# A nanobody against an NlpE-like protein from Cecembia

A glutamate projects from a helix of the NlpE-like protein from Cecembia, just where a designed nanobody's first two binding loops, CDR1 and CDR2, meet it. The third loop, CDR3, lies along a nearby strand. All structures and outcomes here are model predictions, untested by experiment.

The target, possibly one domain of the protein, is: MRNTILFLLLSFTFSSCDRTSEKDSYYLYLEEILGKSPDESKQYVLVSDYSCSSCKEQVYREIEEKANNKVYIILQPRNKLVLRERFQDAIFENRLFIDTSRLNLEMNLVMDKAMELDFQEGKWILLEMEGEL

The starting binder is: QVQLVESGGGLVQAGGSLRLSCAASGSISNLNSMGWYRQAPGKQREVVATSLRSGDTRYADSVKGRFTISRDNDKNTVDLQMNNLKPEDTADYYCRALVLDEFNELNSYWGQGTQVTVSS

Computed backbone of the complex, before any changes:
Amino acid sequence: MRNTILFLLLSFTFSSCDRTSEKDSYYLYLEEILGKSPDESKQYVLVSDYSCSSCKEQVYREIEEKANNKVYIILQPRNKLVLRERFQDAIFENRLFIDTSRLNLEMNLVMDKAMELDFQEGKWILLEMEGEL
Amino acid sequence: QVQLVESGGGLVQAGGSLRLSCAASGSISNLNSMGWYRQAPGKQREVVATSLRSGDTRYADSVKGRFTISRDNDKNTVDLQMNNLKPEDTADYYCRALVLDEFNELNSYWGQGTQVTVSS
């Protein structure tokens, strides 16, 4: 069983580079939205306006509180005018961006929960935020 | 408010080359990423190559080493040099731009597409 090389040769040839892991998909999406590599000194929070109410409201309260080193991206806005009014300070301070492009859908990016990209110990890590019921 | 104009598509024999060009105009003061996508009949649209505003580039595995994306941030143009073309490269090719507006809203814009046909 440990040396079933003949049955596994195909998997080795097709598991090569450029296959995107879940973290890599979120990182690539973020690069496209920013037009540059993310700043390693910042944390990036991605949240869909269609995600569960408790999940997104936790993030939305963080945006209003200002006391962090985070940049927020709200995807799939239900009503962008409501978001502009609620978050006008964060928008003017470049702490919040609103993505209307639907690029997340083309990249098959799952956004049922908020996701955070953080740079720790020389690498980007992906964190999923849990909603409270 | 943003227009993308593509050019350079056509019919070419396998092994040949084509250069696609896309120019962005209008409200483009903050143009983040530009790229090329393609859609073959009966298939989903897929990314071919992306050029970030920073100058970083990315390619689909199927085109690496054959296609080269280049971008001019002063002219707001993006080109795709396609070499060693294969019949499987036959598709409608679309330019896409992501533009940040004054409200920190990112909007995507698409060109109308240009057909590339590679004959065997």

Residues are numbered sequentially along each chain, not by an antibody scheme. Every edit is to the binder, and each variant is built on and compared with the reference, the best design so far.

## CDR3 and its neighbours

Binder Arg96 forms a salt bridge with target Glu106, as binder Glu105 does with target Lys80 and Arg84. Binder Asn104 rests on target Ile91 and Phe97 and hydrogen-bonds to Asn94 and the backbones of Ile91, Leu96 and Ile98. True or false: p.Arg96Val + p.Asn104Phe + p.Glu105Tyr would cost the binder some predicted binding?

True, and the loss is large. No reliable pose emerges, so the new contacts are unknown. Removing charge pairs while adding bulky rings could disrupt the fit, but no single edit can be blamed.

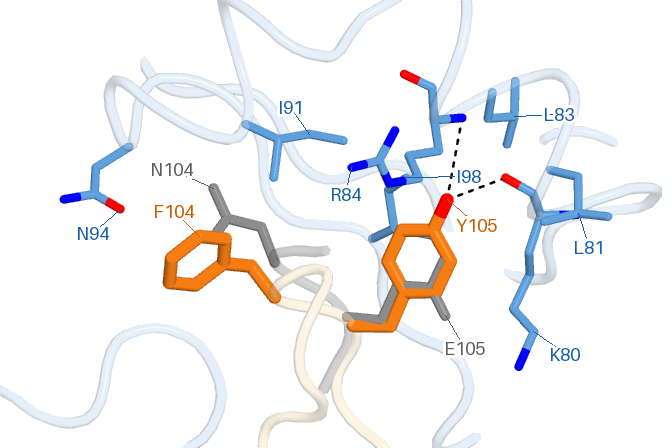
p.Asn104Phe + p.Glu105Tyr near target Lys80, Arg84, Ile91 and Ile98, with old side chains gray, new ones orange and target residues blue. In every panel, a dashed line is a polar contact in that particular model; some don't hold up in repeat predictions, and the text doesn't count them.

Binder Asn32 hydrogen-bonds to the backbone of target Ile33 and touches Leu34 and Gly35. Binder Thr50 hydrogen-bonds to target Glu32, the helix glutamate, and binder Phe103 leans on target Arg84. Assume p.Asn32Ile + p.Thr50Asn + p.Phe103Gln were introduced. Is binding predicted to drop?

No, it stays about level. Ile32 lies against target Glu32 and Gly35, Asn50 makes little contact, and Gln103 still meets Arg84. CDR2 loses its backbone bonds to Gly35, but new hydrogen bonds from binder Tyr37 and Ser54 to target Glu106 and Glu31, respectively, may compensate.

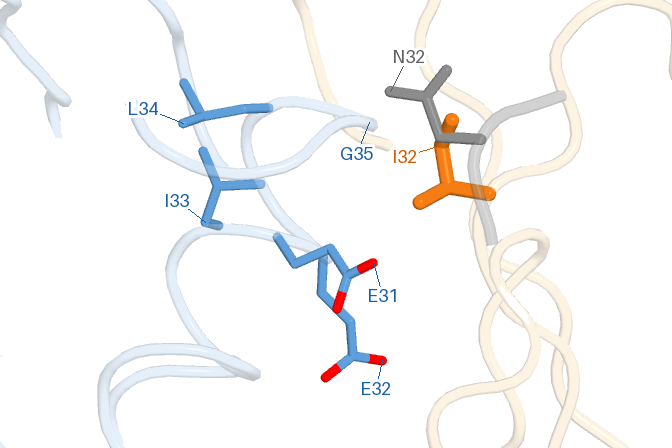
p.Asn32Ile beside target Glu32, Ile33, Leu34 and Gly35.

Besides its salt bridges, binder Glu105 presses against target Lys80 and Ile98. How does p.Glu105Gln look for binding?

Poor; predicted binding deteriorates. Gln105 keeps that packing but loses the salt bridges, and some CDR1 and CDR2 contacts also slip. Glutamine is nearly glutamate's shape, so the missing charge is the likely cause.

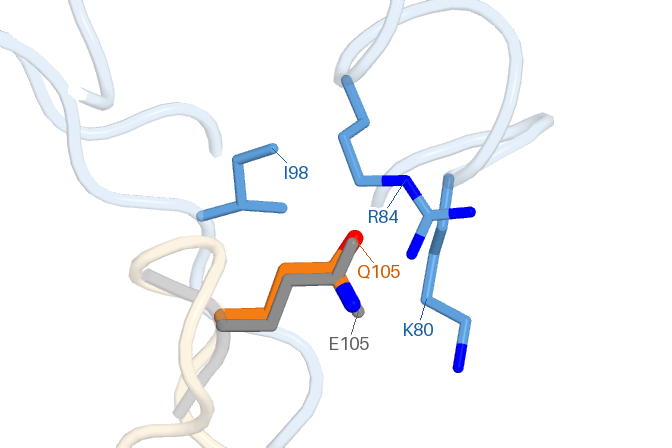
p.Glu105Gln among target Lys80, Arg84 and Ile98.

The ring of binder Phe103 rests on target Arg84. Is binding impaired by p.Phe103Tyr?

No, it is predicted to be preserved. Tyr103 rests on the same arginine, and its hydroxyl apparently adds little.

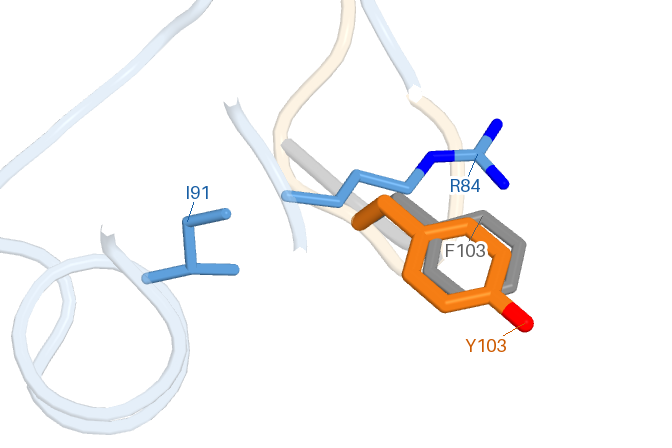
p.Phe103Tyr near target Arg84 and Ile91.

Binder Asn104 combines hydrogen bonding with packing on target Ile91 and Phe97. Does p.Asn104Val make the association less stable?

Yes, the modelled association becomes far less stable. Val104 still touches both hydrophobic residues, but the position's hydrogen bonds vanish, even the backbone one to target Ile98. Packing alone seems unable to replace the amide.

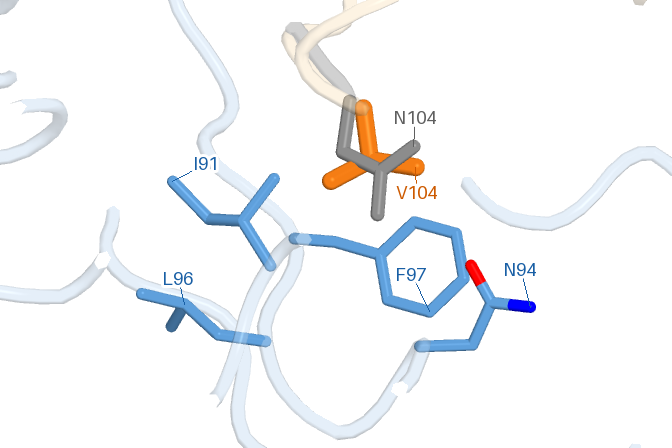
p.Asn104Val among target Ile91, Asn94, Leu96 and Phe97.

Binder Asn104 engages the target's strand through both side chain and backbone. True or false: p.Asn104Pro would give up some predicted binding?

True, a great deal. Pro104 retains only contact with target Phe97, and binder Asn32 shifts off its usual partners. Proline has neither a side-chain amide nor a backbone NH, which probably leaves it unable to rebuild the network.

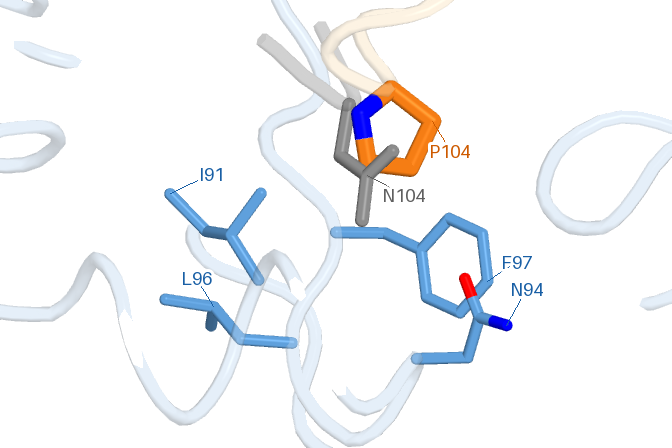
p.Asn104Pro among target Ile91, Asn94, Leu96 and Phe97.

## CDR2 and the target's glycine loop

Binder Arg53 and Ser54 both form backbone hydrogen bonds with target Gly35, and they touch Gly35 and Lys36, respectively. Binder Leu100 sits against target Phe97. Assume p.Arg53Gly + p.Ser54Thr + p.Leu100Gly were introduced. Is binding predicted to drop?

Yes, it falls. Gly53 and Thr54 keep the backbone bonds, but Gly53 no longer packs against Gly35, and Gly100 loses Phe97. Lost hydrophobic contact or glycine's flexibility could be responsible; this variant cannot separate them.

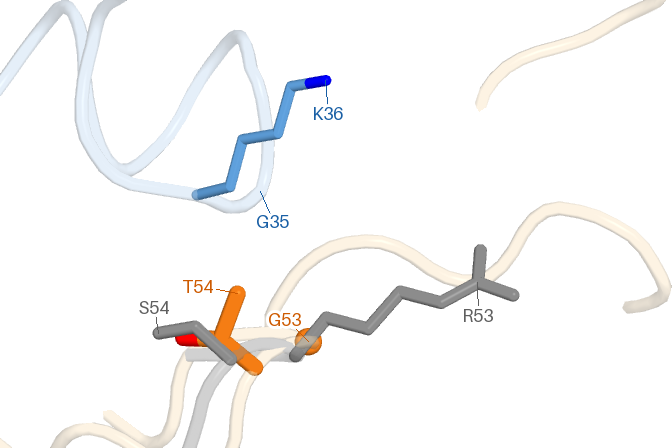
p.Arg53Gly + p.Ser54Thr beside target Gly35 and Lys36.

Binder Ser54 is a small residue bonded to target Gly35 and touching Lys36. How does p.Ser54Arg look for binding?

Unremarkable, with predicted binding about unchanged. Arg54 stays against Lys36 but loses the backbone bond, which therefore appears dispensable.

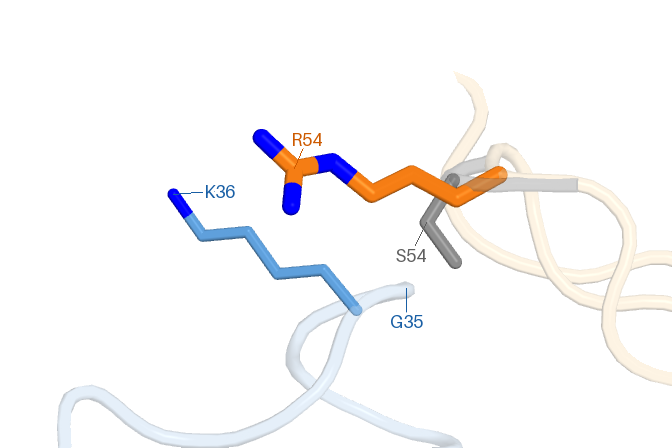
p.Ser54Arg beside target Gly35 and Lys36.

Binder Leu52 covers target Glu31, Glu32 and Gly35, binder Arg53 holds Gly35, and binder Arg96 pairs with target Glu106. Is binding impaired by p.Leu52Ser + p.Arg53Thr + p.Arg96Val?

Yes, in the prediction, and the binder shifts position. Ser52 only grazes the helix, Val96 has no lasting contact, and binder Thr50 leaves target Glu32. Thr53 gains hydrogen bonds to that glutamate, apparently too little to offset the lost packing and salt bridge.

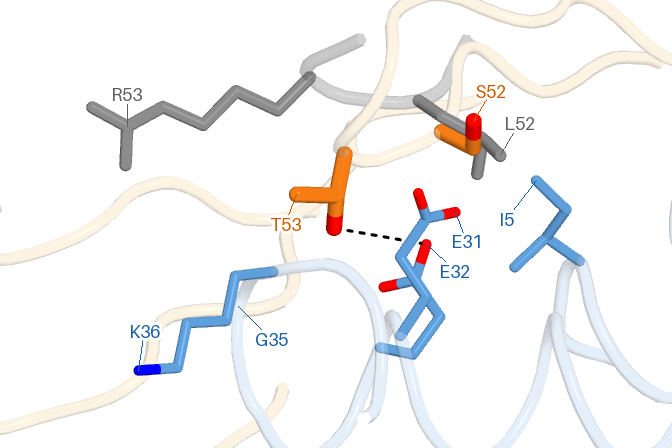
p.Leu52Ser + p.Arg53Thr near target Glu31, Glu32 and Gly35, with the old binder laid onto the new pose.

Binder Asn32 and Arg53 both touch target Gly35. Binder Leu106 rests on target Ile33 while its backbone bonds to Ile98, Thr100 and Ser101. Does p.Asn32Asp + p.Arg53Asn + p.Leu106Lys make the association less stable?

Yes, it is predicted to be less stable. Asp32 and Asn53 scarcely reach Gly35, and binder Leu52 and Ser54 also lose hold of that loop. Lys106 keeps most of the leucine's contacts and adds a hydrogen bond to the Ile33 backbone. The broad loosening around Gly35 may explain the decline.

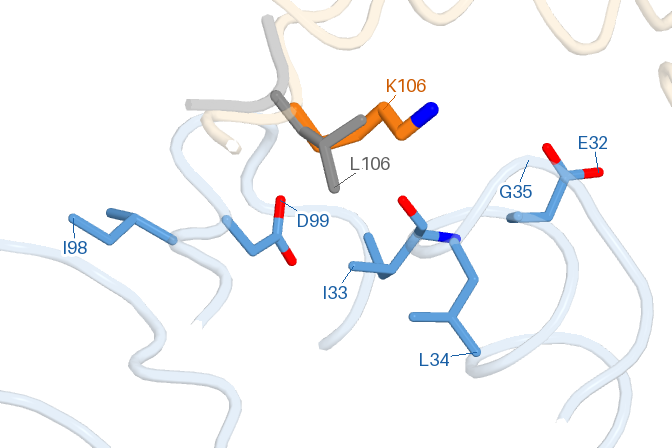
p.Leu106Lys near target Ile33, Leu34, Ile98 and Asp99.

## The acidic helix

Binder Asp56 lies close to target Glu31, another negative charge. True or false: p.Asp56Ala would cost the binder some predicted binding?

False; it gains binding, and this variant becomes the reference. Ala56 makes no steady contact, and binder Thr50 even loses its hydrogen bond to target Glu32. The benefit probably comes from relieving repulsion.

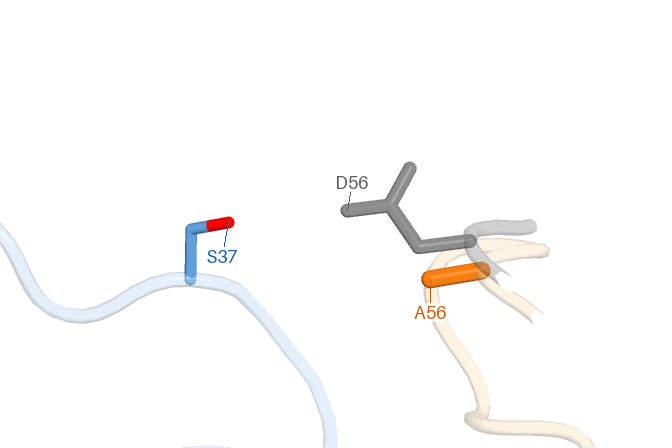
p.Asp56Ala with target Ser37.

In this reference, binder Leu98 lies against target Glu32. Assume p.Leu98Asn were introduced. Is binding predicted to drop?

Yes, it declines. Asn98 hydrogen-bonds to Glu32, as Thr50 does once more, but binder Arg58 loses its salt bridge to that glutamate and its bond to the target Leu28 backbone. The new hydrogen bonds seem a poor trade for these and the leucine's packing.

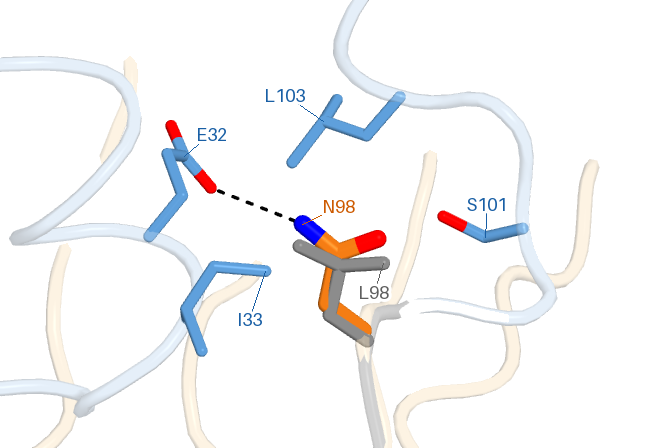
p.Leu98Asn near target Glu32, Ile33, Ser101 and Leu103.

## Between the target's loop and strand

Binder Arg53 now hydrogen-bonds to the backbones of target Leu34 and Gly35. How does p.Arg53Asn look on its own?

Neutral, with no clear change in predicted binding. Asn53 loses the Leu34 bond but keeps the Gly35 bond and packs there. That surviving bond uses only backbone atoms, which may explain the tolerance.

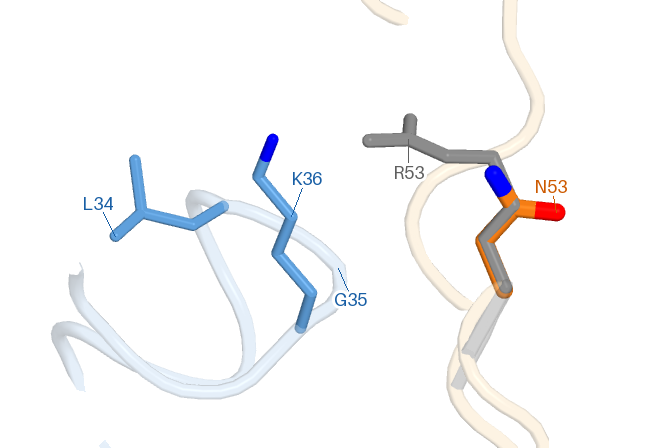
p.Arg53Asn beside target Leu34, Gly35 and Lys36.

Binder Ile28 has no steady target contact, Arg53 bonds to target Leu34 and Gly35, and Leu106 touches target Ile33 and Asp99. Is binding impaired by p.Ile28Val + p.Arg53Glu + p.Leu106Ile?

Not at all; predicted binding is enhanced, and all three edits join the reference. Val28 remains out of contact, and Glu53 keeps only the Gly35 backbone bond. Ile106 packs on target Ile33 and Phe97, retaining backbone bonds to Ile98 and Thr100, while binder Arg96 takes over bonding to the target Ser101 backbone. A better hydrophobic fit is plausible, but the credit belongs to the set.

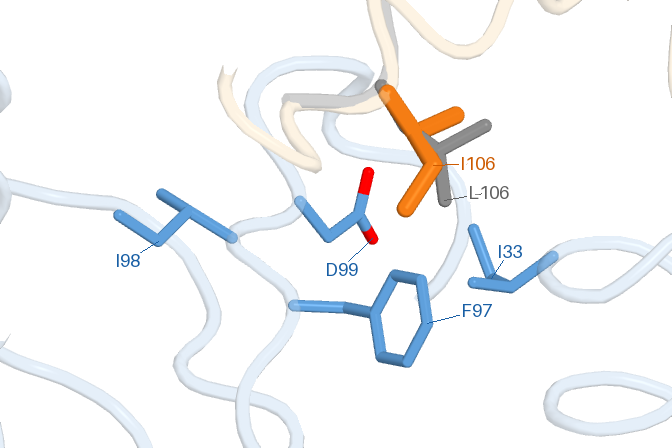
p.Leu106Ile among target Ile33, Phe97, Ile98 and Asp99.

Binder Ser54 still bonds to target Gly35 and touches Lys36. Does p.Ser54Asp make the association less stable?

No, modelled stability is about the same. Asp54 keeps both contacts and adds a hydrogen bond to the target Ser37 backbone, without evident benefit. Since arginine is also tolerated, charge seems to matter little here.

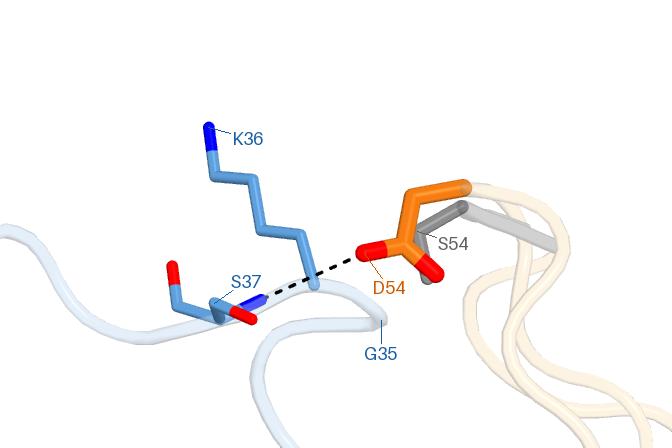
p.Ser54Asp beside target Gly35, Lys36 and Ser37.

Binder Asn32 now hydrogen-bonds to the backbones of target Ile33 and Leu34 and rests on Leu34 and Gly35. True or false: p.Asn32Tyr would sacrifice some predicted binding?

False; binding is retained. Tyr32 loses the hydrogen bonds but still lies on Leu34 and Gly35, where its broad ring may make up the difference.

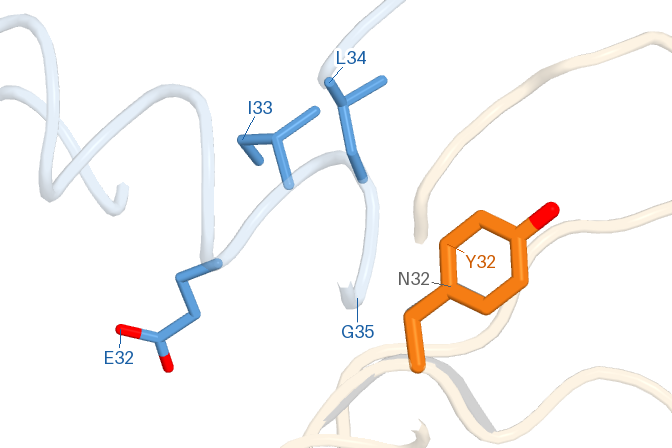
p.Asn32Tyr beside target Ile33, Leu34 and Gly35.

Binder Arg96 engages target Ser101 and Glu106, binder Asn104 keeps its network at the target's strand, and binder Glu105 pairs with target Lys80 and Arg84. Assume p.Arg96Gln + p.Asn104Trp + p.Glu105Tyr were introduced. Is binding predicted to drop?

Yes, steeply, and no trustworthy pose remains. The edits cannot be weighed separately, though the result agrees with the losses predicted when Asn104 or Glu105 alone is replaced.

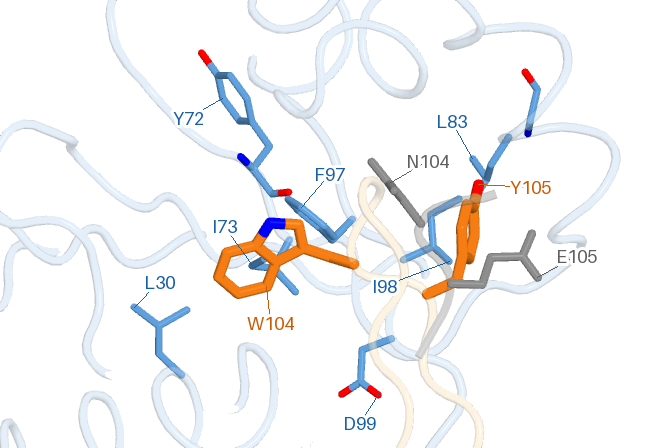
p.Asn104Trp + p.Glu105Tyr near target Arg84, Phe97 and Ile98, with the variant laid onto the earlier design's pose.

## What the target wants

The best design carries p.Ile28Val + p.Arg53Glu + p.Asp56Ala + p.Leu106Ile. It has a confidently modelled interface and is predicted to bind far better than the starting nanobody.

Its sequence is: QVQLVESGGGLVQAGGSLRLSCAASGSVSNLNSMGWYRQAPGKQREVVATSLESGATRYADSVKGRFTISRDNDKNTVDLQMNNLKPEDTADYYCRALVLDEFNEINSYWGQGTQVTVSS

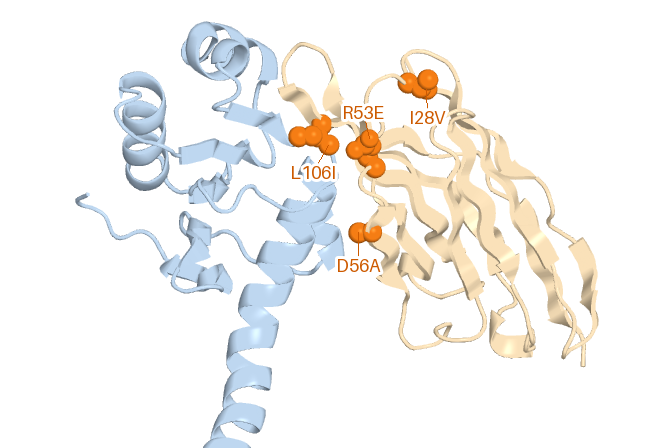
The final complex, with the target pale blue, the binder pale orange and side chains that differ from the start as orange spheres.

The predictions most clearly favor asparagine at binder position 104, bonding to the target's strand and nearby residues, and a negative charge at 105, facing target Lys80 and Arg84. Beside them, a hydrophobic residue at 106 fits against target Ile33 while its backbone bonds to Ile98 and Thr100. Keeping binder Arg96 opposite target Glu106, and binder Leu100 on target Phe97, also looks prudent, although neither is edited alone.

At the acidic helix, the predictions favor leucine at binder position 98 against target Glu32 and a small neutral residue at 56, with binder Leu52 and Arg58 left in place to supply packing and salt bridges. Binder positions 32, 53, 54 and 103 allow more variety. The changes to avoid are a hydrophobic residue or proline at 104, loss of the charge at 105, an acid at 56 near target Glu31, and a new hydrogen bond bought at the expense of established packing and charge pairs.